# Mutating a minibinder against a Rhizobiaceae polyketide cyclase

The surface this binder covers on its target, a polyketide cyclase from Rhizobiaceae, runs from a helical stretch across several loops to neighboring strands. It mixes aromatic and methionine side chains with charged and polar ones. The 71-residue minibinder meets it with helices 2 and 3 and a C-terminal loop.

Target sequence: MTAKYQLQIVREFDVAAEKLFKVWTTPERYGEWFCPLPWKVTEARMDLRAGGSSMIVMEGPNGERFENPGIYLEVIPNKKLVFTDAYTSAWVPSEKPFMTGIIEFEDLGNGRSRYTATALHWSEEDMETHKQMGFEEGWGVVAGQMADIAKTF

Starting binder sequence: GAEEVIKKLDEIIELAKKDPKKALHEAFKYLNKMKKKGKLDMSNPEIRQKVSEVLMLAKDYSRGIIYFDFN

Backbone model:
Amino acid sequence: MTAKYQLQIVREFDVAAEKLFKVWTTPERYGEWFCPLPWKVTEARMDLRAGGSSMIVMEGPNGERFENPGIYLEVIPNKKLVFTDAYTSAWVPSEKPFMTGIIEFEDLGNGRSRYTATALHWSEEDMETHKQMGFEEGWGVVAGQMADIAKTF
Amino acid sequence: GAEEVIKKLDEIIELAKKDPKKALHEAFKYLNKMKKKGKLDMSNPEIRQKVSEVLMLAKDYSRGIIYFDFN
């Protein structure tokens, strides 16, 4: 069933689903796609298993620095990633959880794919704040950057 | 002008001391509004610094990707 406070984008790309999944699971390449310019990823570490921790550090052009710890809840090769900031490692609760992300990769055949990226929130206020932070535009730009990297595989 | 923007951003930062979730929501709502109006002069170093300070409100919530186009 659909969660109460979700935001979602859906895109189709002329690149295979497994290549999109590879982009999401190759931490060394995150600096090339994961955030829109002028934001940059300066560190990416991930333990790609249920309960495995992740850390992605983003930096902005004026010295902004965001550490984004979290864990994976589900890792299904070439099909699905679920991650959340509700824990900083398994099973250490974070102080201020914001979202759980669900990334789905569907093989459409003929080298094409459907990419569905969903953010689930605990409240309407958090969902609306995520909209104000630019969810649709930002996640859409990033999805395009992801696809461009995937085509190089 | 710039004084008005800085004053409002200072109010939002002060709000964050009492209600950080509300302050974060108000911050992005205001920044997007002022950018749409062409009143967010990012070439002004005082404005850039204050915007950066306001965006850092998001770090307290272990947040996902932040999107704010500085251009």

All structures and binding effects described here are computed, not measured. Each trial mutates the current lead, initially the starting binder, and is compared with it. Target residues are identified as such, and all others are the binder's.

1. Glutamate in place of Lys21, asparagine in place of Phe28 and threonine in place of Arg48 give a large predicted loss. In the current lead, Lys21 forms a salt bridge with target Asp126, Phe28 rests on target Gln132 and Met133, and Arg48 hydrogen-bonds to target Asn62. The variant cannot be placed reliably, so charge repulsion and lost aromatic packing are only plausible causes.

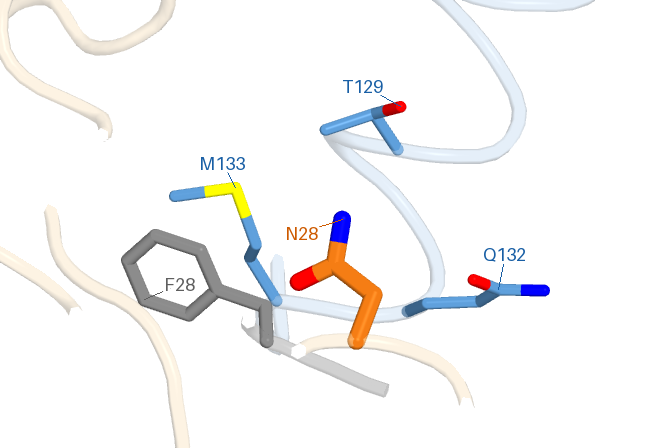
Asparagine in place of Phe28, with the old side chain gray, the new one orange, and target Thr129, Gln132 and Met133 blue. The close-ups each come from a single predicted structure, whose polar contacts are dashed; the text follows the consensus of the predictions, so the two can differ.

2. Glutamate in place of Arg48 and valine in place of Arg63 leave the prediction about level, and neither is kept. Glu48 touches target Asn62 without the former hydrogen bond. Val63 preserves the contact with target Phe98, adds target Met99 and bonds through its backbone to target Asn68. These additions may offset lost packing at Tyr67 and Phe70.

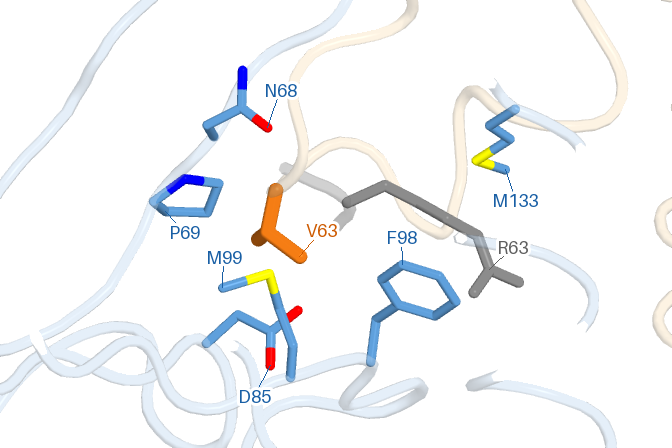
Valine in place of Arg63, beside target Asn68, Phe98 and Met99.

3. With tyrosine in place of Phe28, leucine in place of Asp60 and asparagine in place of Arg63, there is a large predicted loss. Phe28 lies against target Gln132 and Met133 and Arg63 against target Phe98, while Asp60 only grazes target Lys96. No dependable pose emerges for the variant, and the effect cannot be assigned to one mutation.

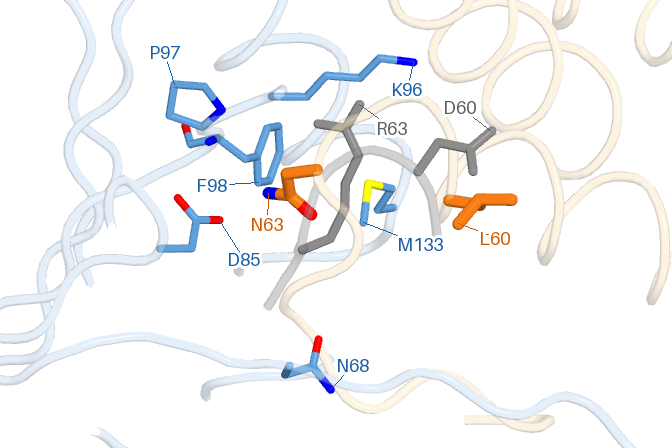
Asparagine in place of Arg63 and leucine in place of Asp60, laid onto the earlier pose near target Lys96 and Phe98.

4. Tyrosine in place of Phe70 makes no appreciable predicted difference and is set aside. Phenylalanine contacts target Pro38, Trp39 and Pro61, whereas tyrosine retains only target Pro61 and hydrogen-bonds to target Glu64. The new polar contact seems to repay roughly what is given up in packing.

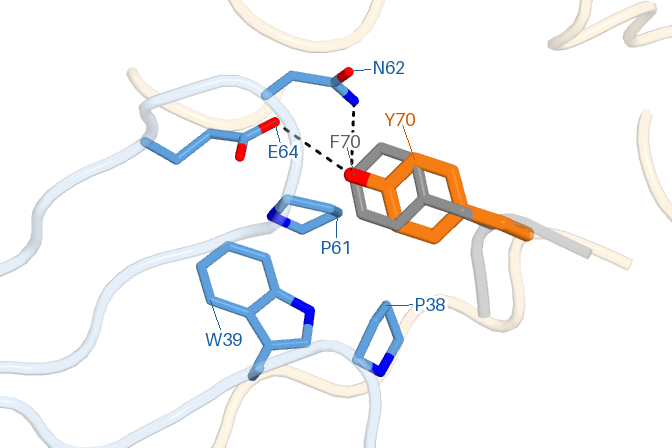
Tyrosine in place of Phe70, near target Trp39, Pro61 and Glu64.

5. Arginine in place of Lys21 is predicted to be neutral, so the current lead stands. The salt bridge to target Asp126 survives, as suits another long, positive side chain. An added hydrogen bond to the backbone of target Pro97, with some rearrangement around Tyr61 and Arg63, brings no net benefit.

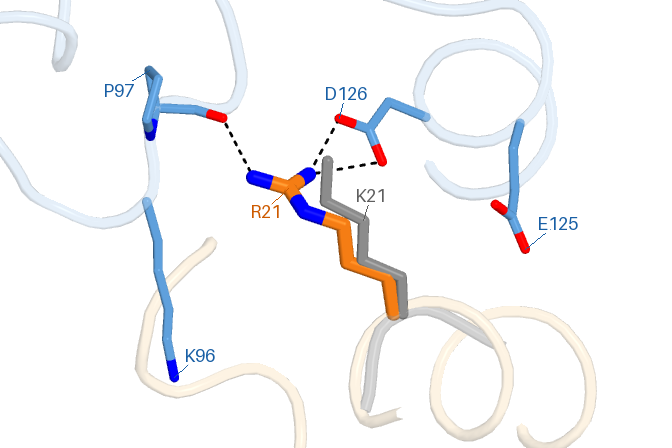
Arginine in place of Lys21, with target Pro97 and Asp126.

6. Valine in place of Lys29 and tryptophan in place of Phe68 produce a predicted gain, and this becomes the current lead. Val29 packs against target Gln132, which lysine hardly reaches. Where Phe68 only brushes target Trp39, Trp68 makes backbone hydrogen bonds to target Trp39 and Met133. Because these use the main chain, tryptophan may help by reseating the loop, though either mutation could be responsible for the gain.

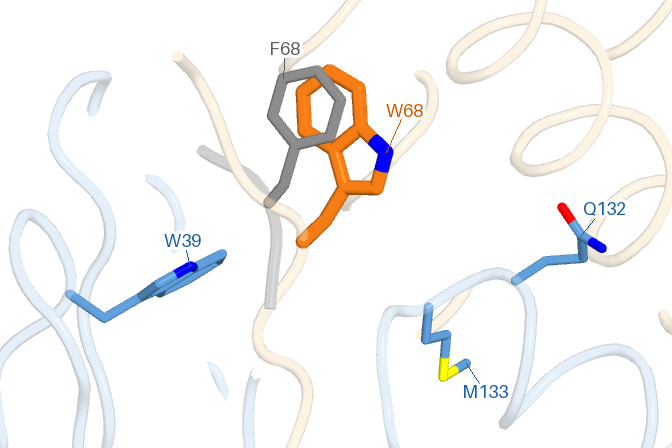
Tryptophan in place of Phe68, beside target Trp39, Gln132 and Met133.

7. Lysine in place of His25, phenylalanine in place of Trp68 and tyrosine in place of Phe70 bring a predicted loss. Lys25 largely gives up the histidine's packing against target Glu128 and Thr129, and Phe68 lacks the backbone bonds of Trp68. Tyr70 leaves target Trp39 but hydrogen-bonds to target Asn62 and Glu64. Since that mutation is neutral in the starting binder, the other two are likelier causes.

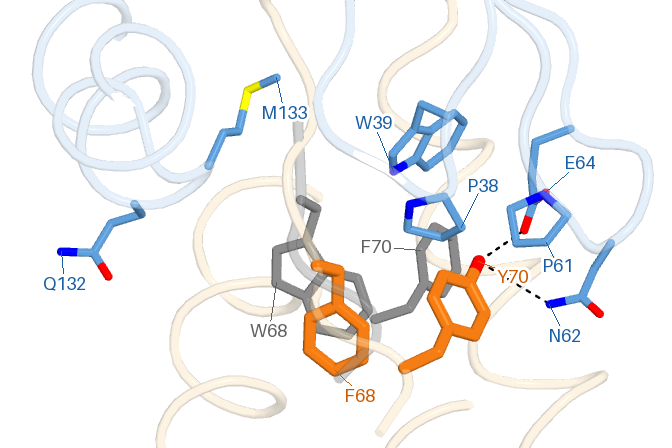
Tyrosine in place of Phe70 and phenylalanine in place of Trp68, with target Trp39, Glu64 and Met133.

8. For asparagine in place of Asp60, histidine in place of Ile65 and glutamate in place of Tyr67, the predicted loss is large. Asp60 bonds through its backbone to target Lys96, Ile65 touches target Phe34 and Met58, and Tyr67 nestles among target residues including Pro36, Trp139 and Val142. Polar replacements probably suit those greasy surroundings poorly, but the variant's pose is too uncertain to tell.

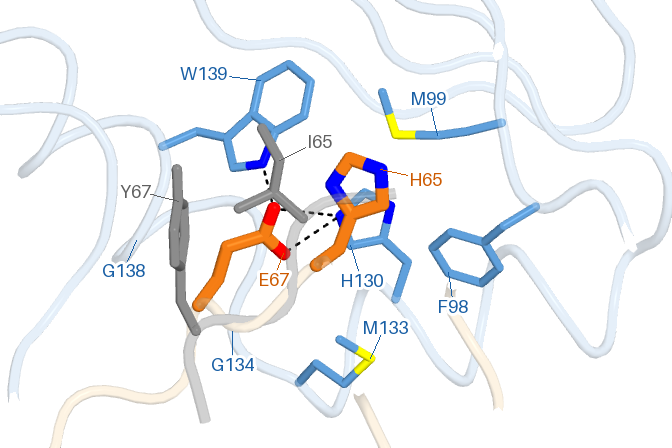
Glutamate in place of Tyr67 and histidine in place of Ile65, near target Phe98, Gly138 and Trp139.

9. Arginine in place of Lys21, tryptophan in place of Tyr61 and tryptophan in place of Phe70 yield essentially no predicted change and are not retained. Arg21 keeps the salt bridge to target Asp126, position 61 moves from target Lys96 to target Phe98, and position 70 trades target Trp39 for target Asn62. The larger rings appear merely to redistribute contact.

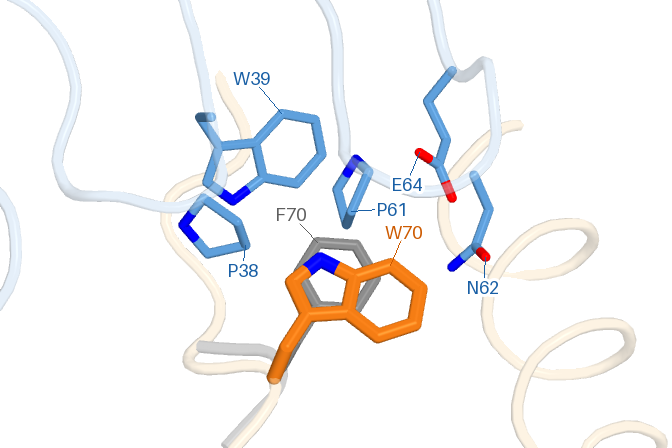
Tryptophan in place of Phe70, beside target Pro38, Pro61 and Asn62.

10. Leucine in place of Ala27, glutamate in place of Lys36 and methionine in place of Ile65 deliver a large predicted gain, and all three enter the current lead. Positions 27 and 36 have no persistent target contact before or after. Position 65 exchanges target Phe34 and Met58 for target Phe98, Met99, His130 and Trp139. Flexible, unbranched methionine plausibly fits among these rings better than isoleucine, although the helix mutations may contribute indirectly.

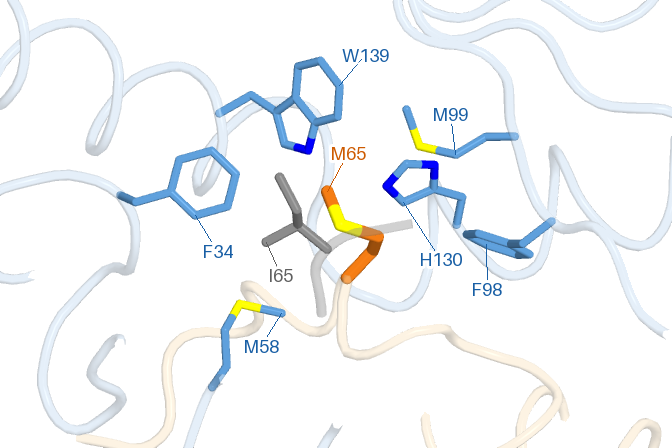
Methionine in place of Ile65, among target Phe98, Met99, His130 and Trp139.

11. Glutamine in place of Trp68 results in a predicted loss. It keeps the backbone bond and packing with target Met133 and even adds a hydrogen bond to the backbone of target Gln132. However, Met65 loses target Met99 and Trp139, suggesting that the bulky tryptophan helps position the rest of the loop.

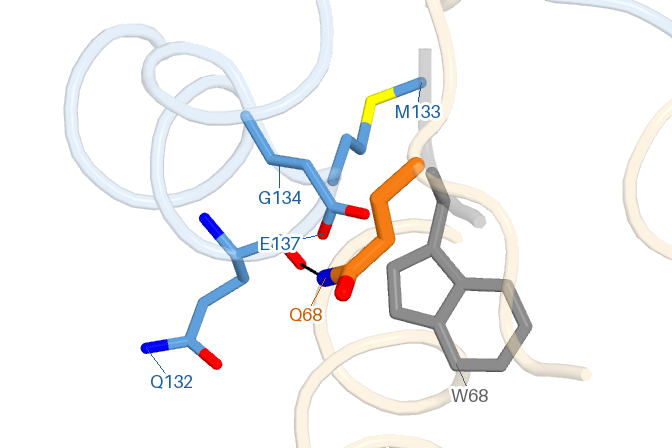
Glutamine in place of Trp68, with target Gln132, Met133 and Gly134.

12. Tyrosine in place of Phe28, now on its own, gives a predicted loss. The ring still covers target Gln132 and Met133 and also reaches target Thr129, but Leu24 and His25 lose their packing on that threonine. Accommodating the hydroxyl may unsettle helix 2 more than new contacts elsewhere can compensate.

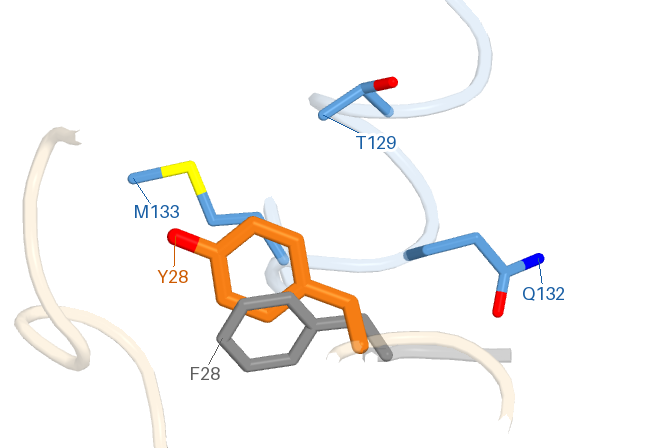
Tyrosine in place of Phe28, beside target Thr129, Gln132 and Met133.

13. Tryptophan in place of Met56 causes a large predicted loss. Methionine lies against target Glu64 and Phe66 on a strand, while tryptophan finds no lasting contact. Ser52, Arg63 and Met65 also lose packing, so the rigid indole is probably too bulky for this spot.

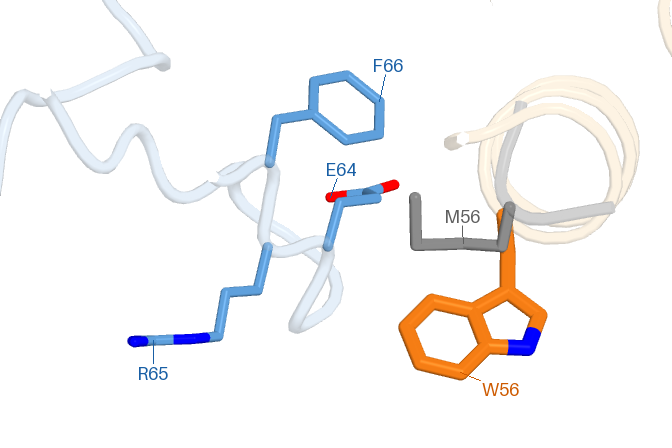
Tryptophan in place of Met56, near target Glu64, Arg65 and Phe66.

14. With phenylalanine in place of Tyr61 and valine in place of Ser62, a large predicted loss follows. The binder adopts a different pose, with position 61 shifting from target Lys96 to target Met133, and position 62 from target Met133 to target Trp39. Removing the hydroxyls or adding a branched side chain at the end of helix 3 could be responsible.

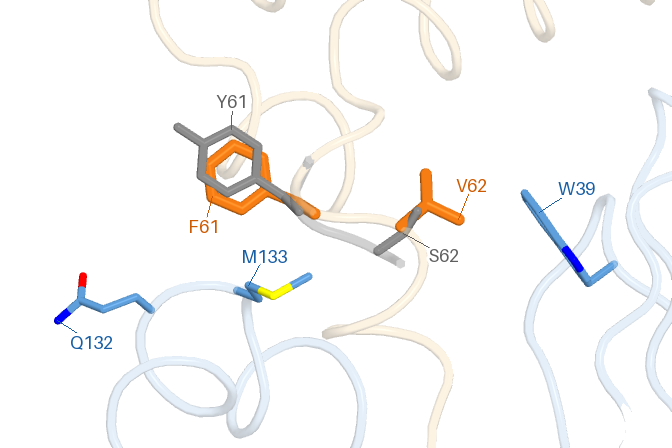
Phenylalanine in place of Tyr61 and valine in place of Ser62, with the old binder laid onto the new pose near target Trp39 and Met133.

15. Lysine in place of Glu26 brings a predicted gain and joins the current lead. Neither side chain steadily touches the target. Elsewhere, Arg63 acquires a hydrogen bond to the backbone of target Asp85, and Ile66 meets target Met133. The charge reversal may suit the acidic target helix facing helix 2, but direct contacts do not explain the result.

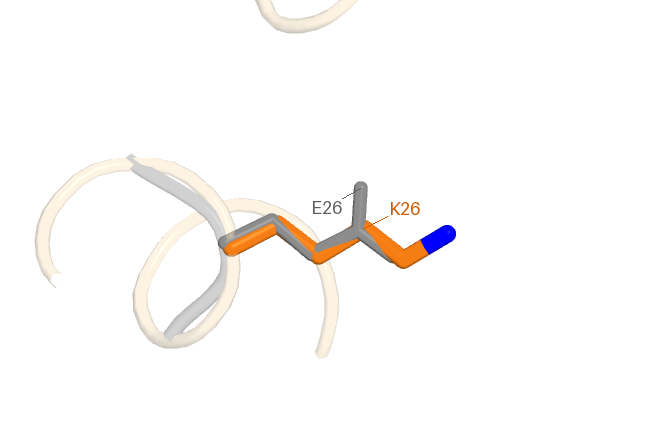
Lysine in place of Glu26, with no target residue close enough to be drawn.

16. Asparagine in place of Arg63 and tyrosine in place of Trp68 lead to a large predicted loss. The shorter Asn63 still touches target Phe98 but lacks arginine's hydrogen bonds to the backbones of target Asp85 and Lys96. Tyr68 scarcely meets target Met133, and Tyr67 loses its backbone bond to that residue. Either mutation could loosen the loop.

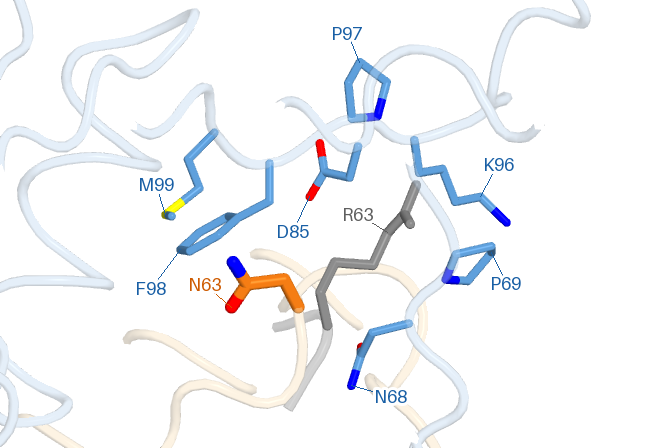
Asparagine in place of Arg63, with target Asp85, Lys96 and Phe98.

17. Asparagine in place of Leu24, isoleucine in place of Phe28 and tyrosine in place of Phe70 amount to a large predicted loss. Leu24 packs against target Thr129 and Met133, whereas Asn24 only skims the threonine. Ile28 keeps the phenylalanine's partners, but His25 and Val29 lose packing, and Tyr70 comes away from target Trp39. A poorer fit along helix 2 is a likely contributor.

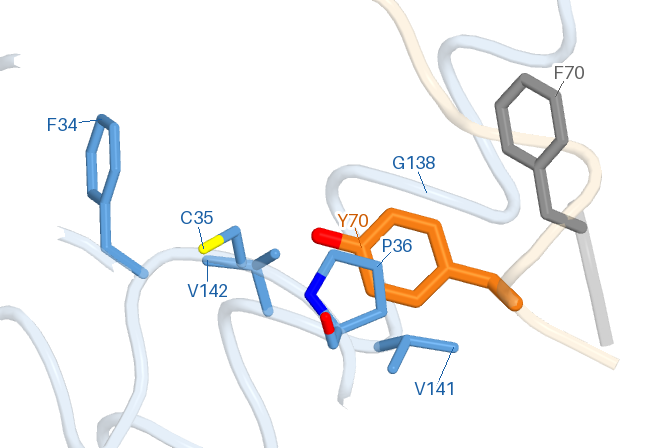
Tyrosine in place of Phe70, with the old binder laid onto the new pose and target Phe34, Pro36 and Val142 drawn.

18. Phenylalanine in place of Gly64 registers as a predicted loss. Glycine has only glancing contact with target Met58 and Phe66, while phenylalanine packs against target Asn68 and Asp85. Meanwhile Arg63 loses its hold on target Asp85 and Phe98, so the new ring appears to displace a more useful neighbor.

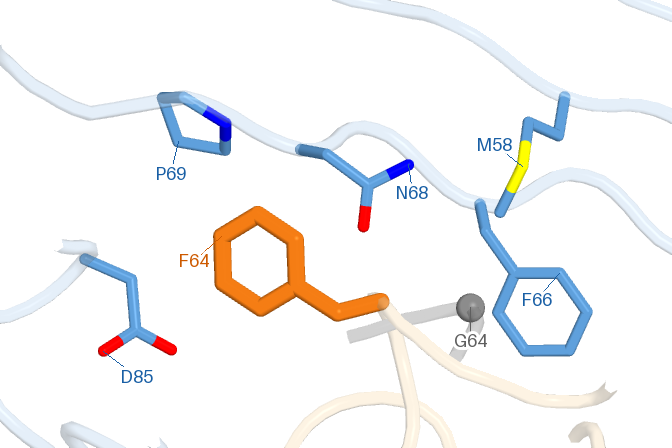
Phenylalanine in place of Gly64, beside target Asn68 and Asp85.

19. Tyrosine in place of Lys59 and alanine in place of Tyr67 produce a large predicted loss. Position 59 contacts target Phe66 either way. Ala67 touches only target Gly134 and Gly138, giving up the packing against target Cys35, Pro36, Trp139 and Val142 and the bond to the backbone of target Phe34. Emptying this pocket is the likelier cause, although it is not tested separately.

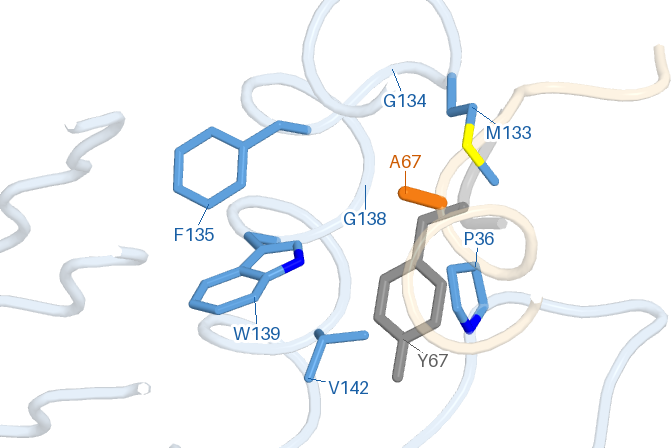
Alanine in place of Tyr67, among target Pro36, Gly138, Trp139 and Val142.

The best design overall comes from trial 15. It carries Lys26, Leu27, Val29, Glu36, Met65 and Trp68, and represents a large predicted gain over the start, with a confidently modelled interface.

Final binder sequence: GAEEVIKKLDEIIELAKKDPKKALHKLFVYLNKMKEKGKLDMSNPEIRQKVSEVLMLAKDYSRGMIYWDFN

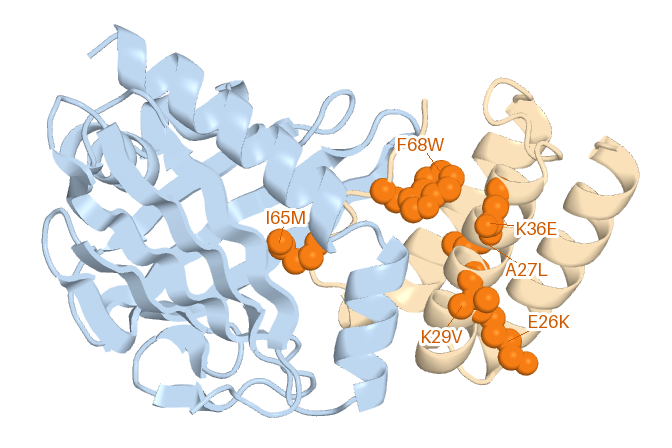
The whole final complex, with the target pale blue, the binder pale orange and the side chains that differ from the start as orange spheres.

Against this target, the predictions favor a loop that combines nonpolar packing with backbone hydrogen bonds. That means a flexible hydrophobe at binder position 65 reaching target Phe98 and Trp139, tyrosine at 67 beside target Pro36 and Val142, and tryptophan at 68 over target Met133. Glycine is preferred to a bulky ring at 64. Arginine at 63 reaches the target backbone, though valine is tolerated in an early combination.

On helix 2, they favor a positive residue at 21 opposite target Asp126, and Leu24, His25, Phe28 and Val29 fitted along the target helix. Lysine is preferred to glutamate at 26. On helix 3, they favor methionine at 56 against the target strand and keeping Tyr61 and Ser62. Several of these preferences rest on combined mutations and are correspondingly less certain.

The predictions argue against extra bulk at 56 or 64, a hydroxyl on the ring at 28 and smaller residues at 68, and more tentatively against polar replacements at 24 or 65 and removing the ring at 67. Other aromatics at 70 offer no predicted gain. A new contact often fails to help when neighboring residues lose theirs.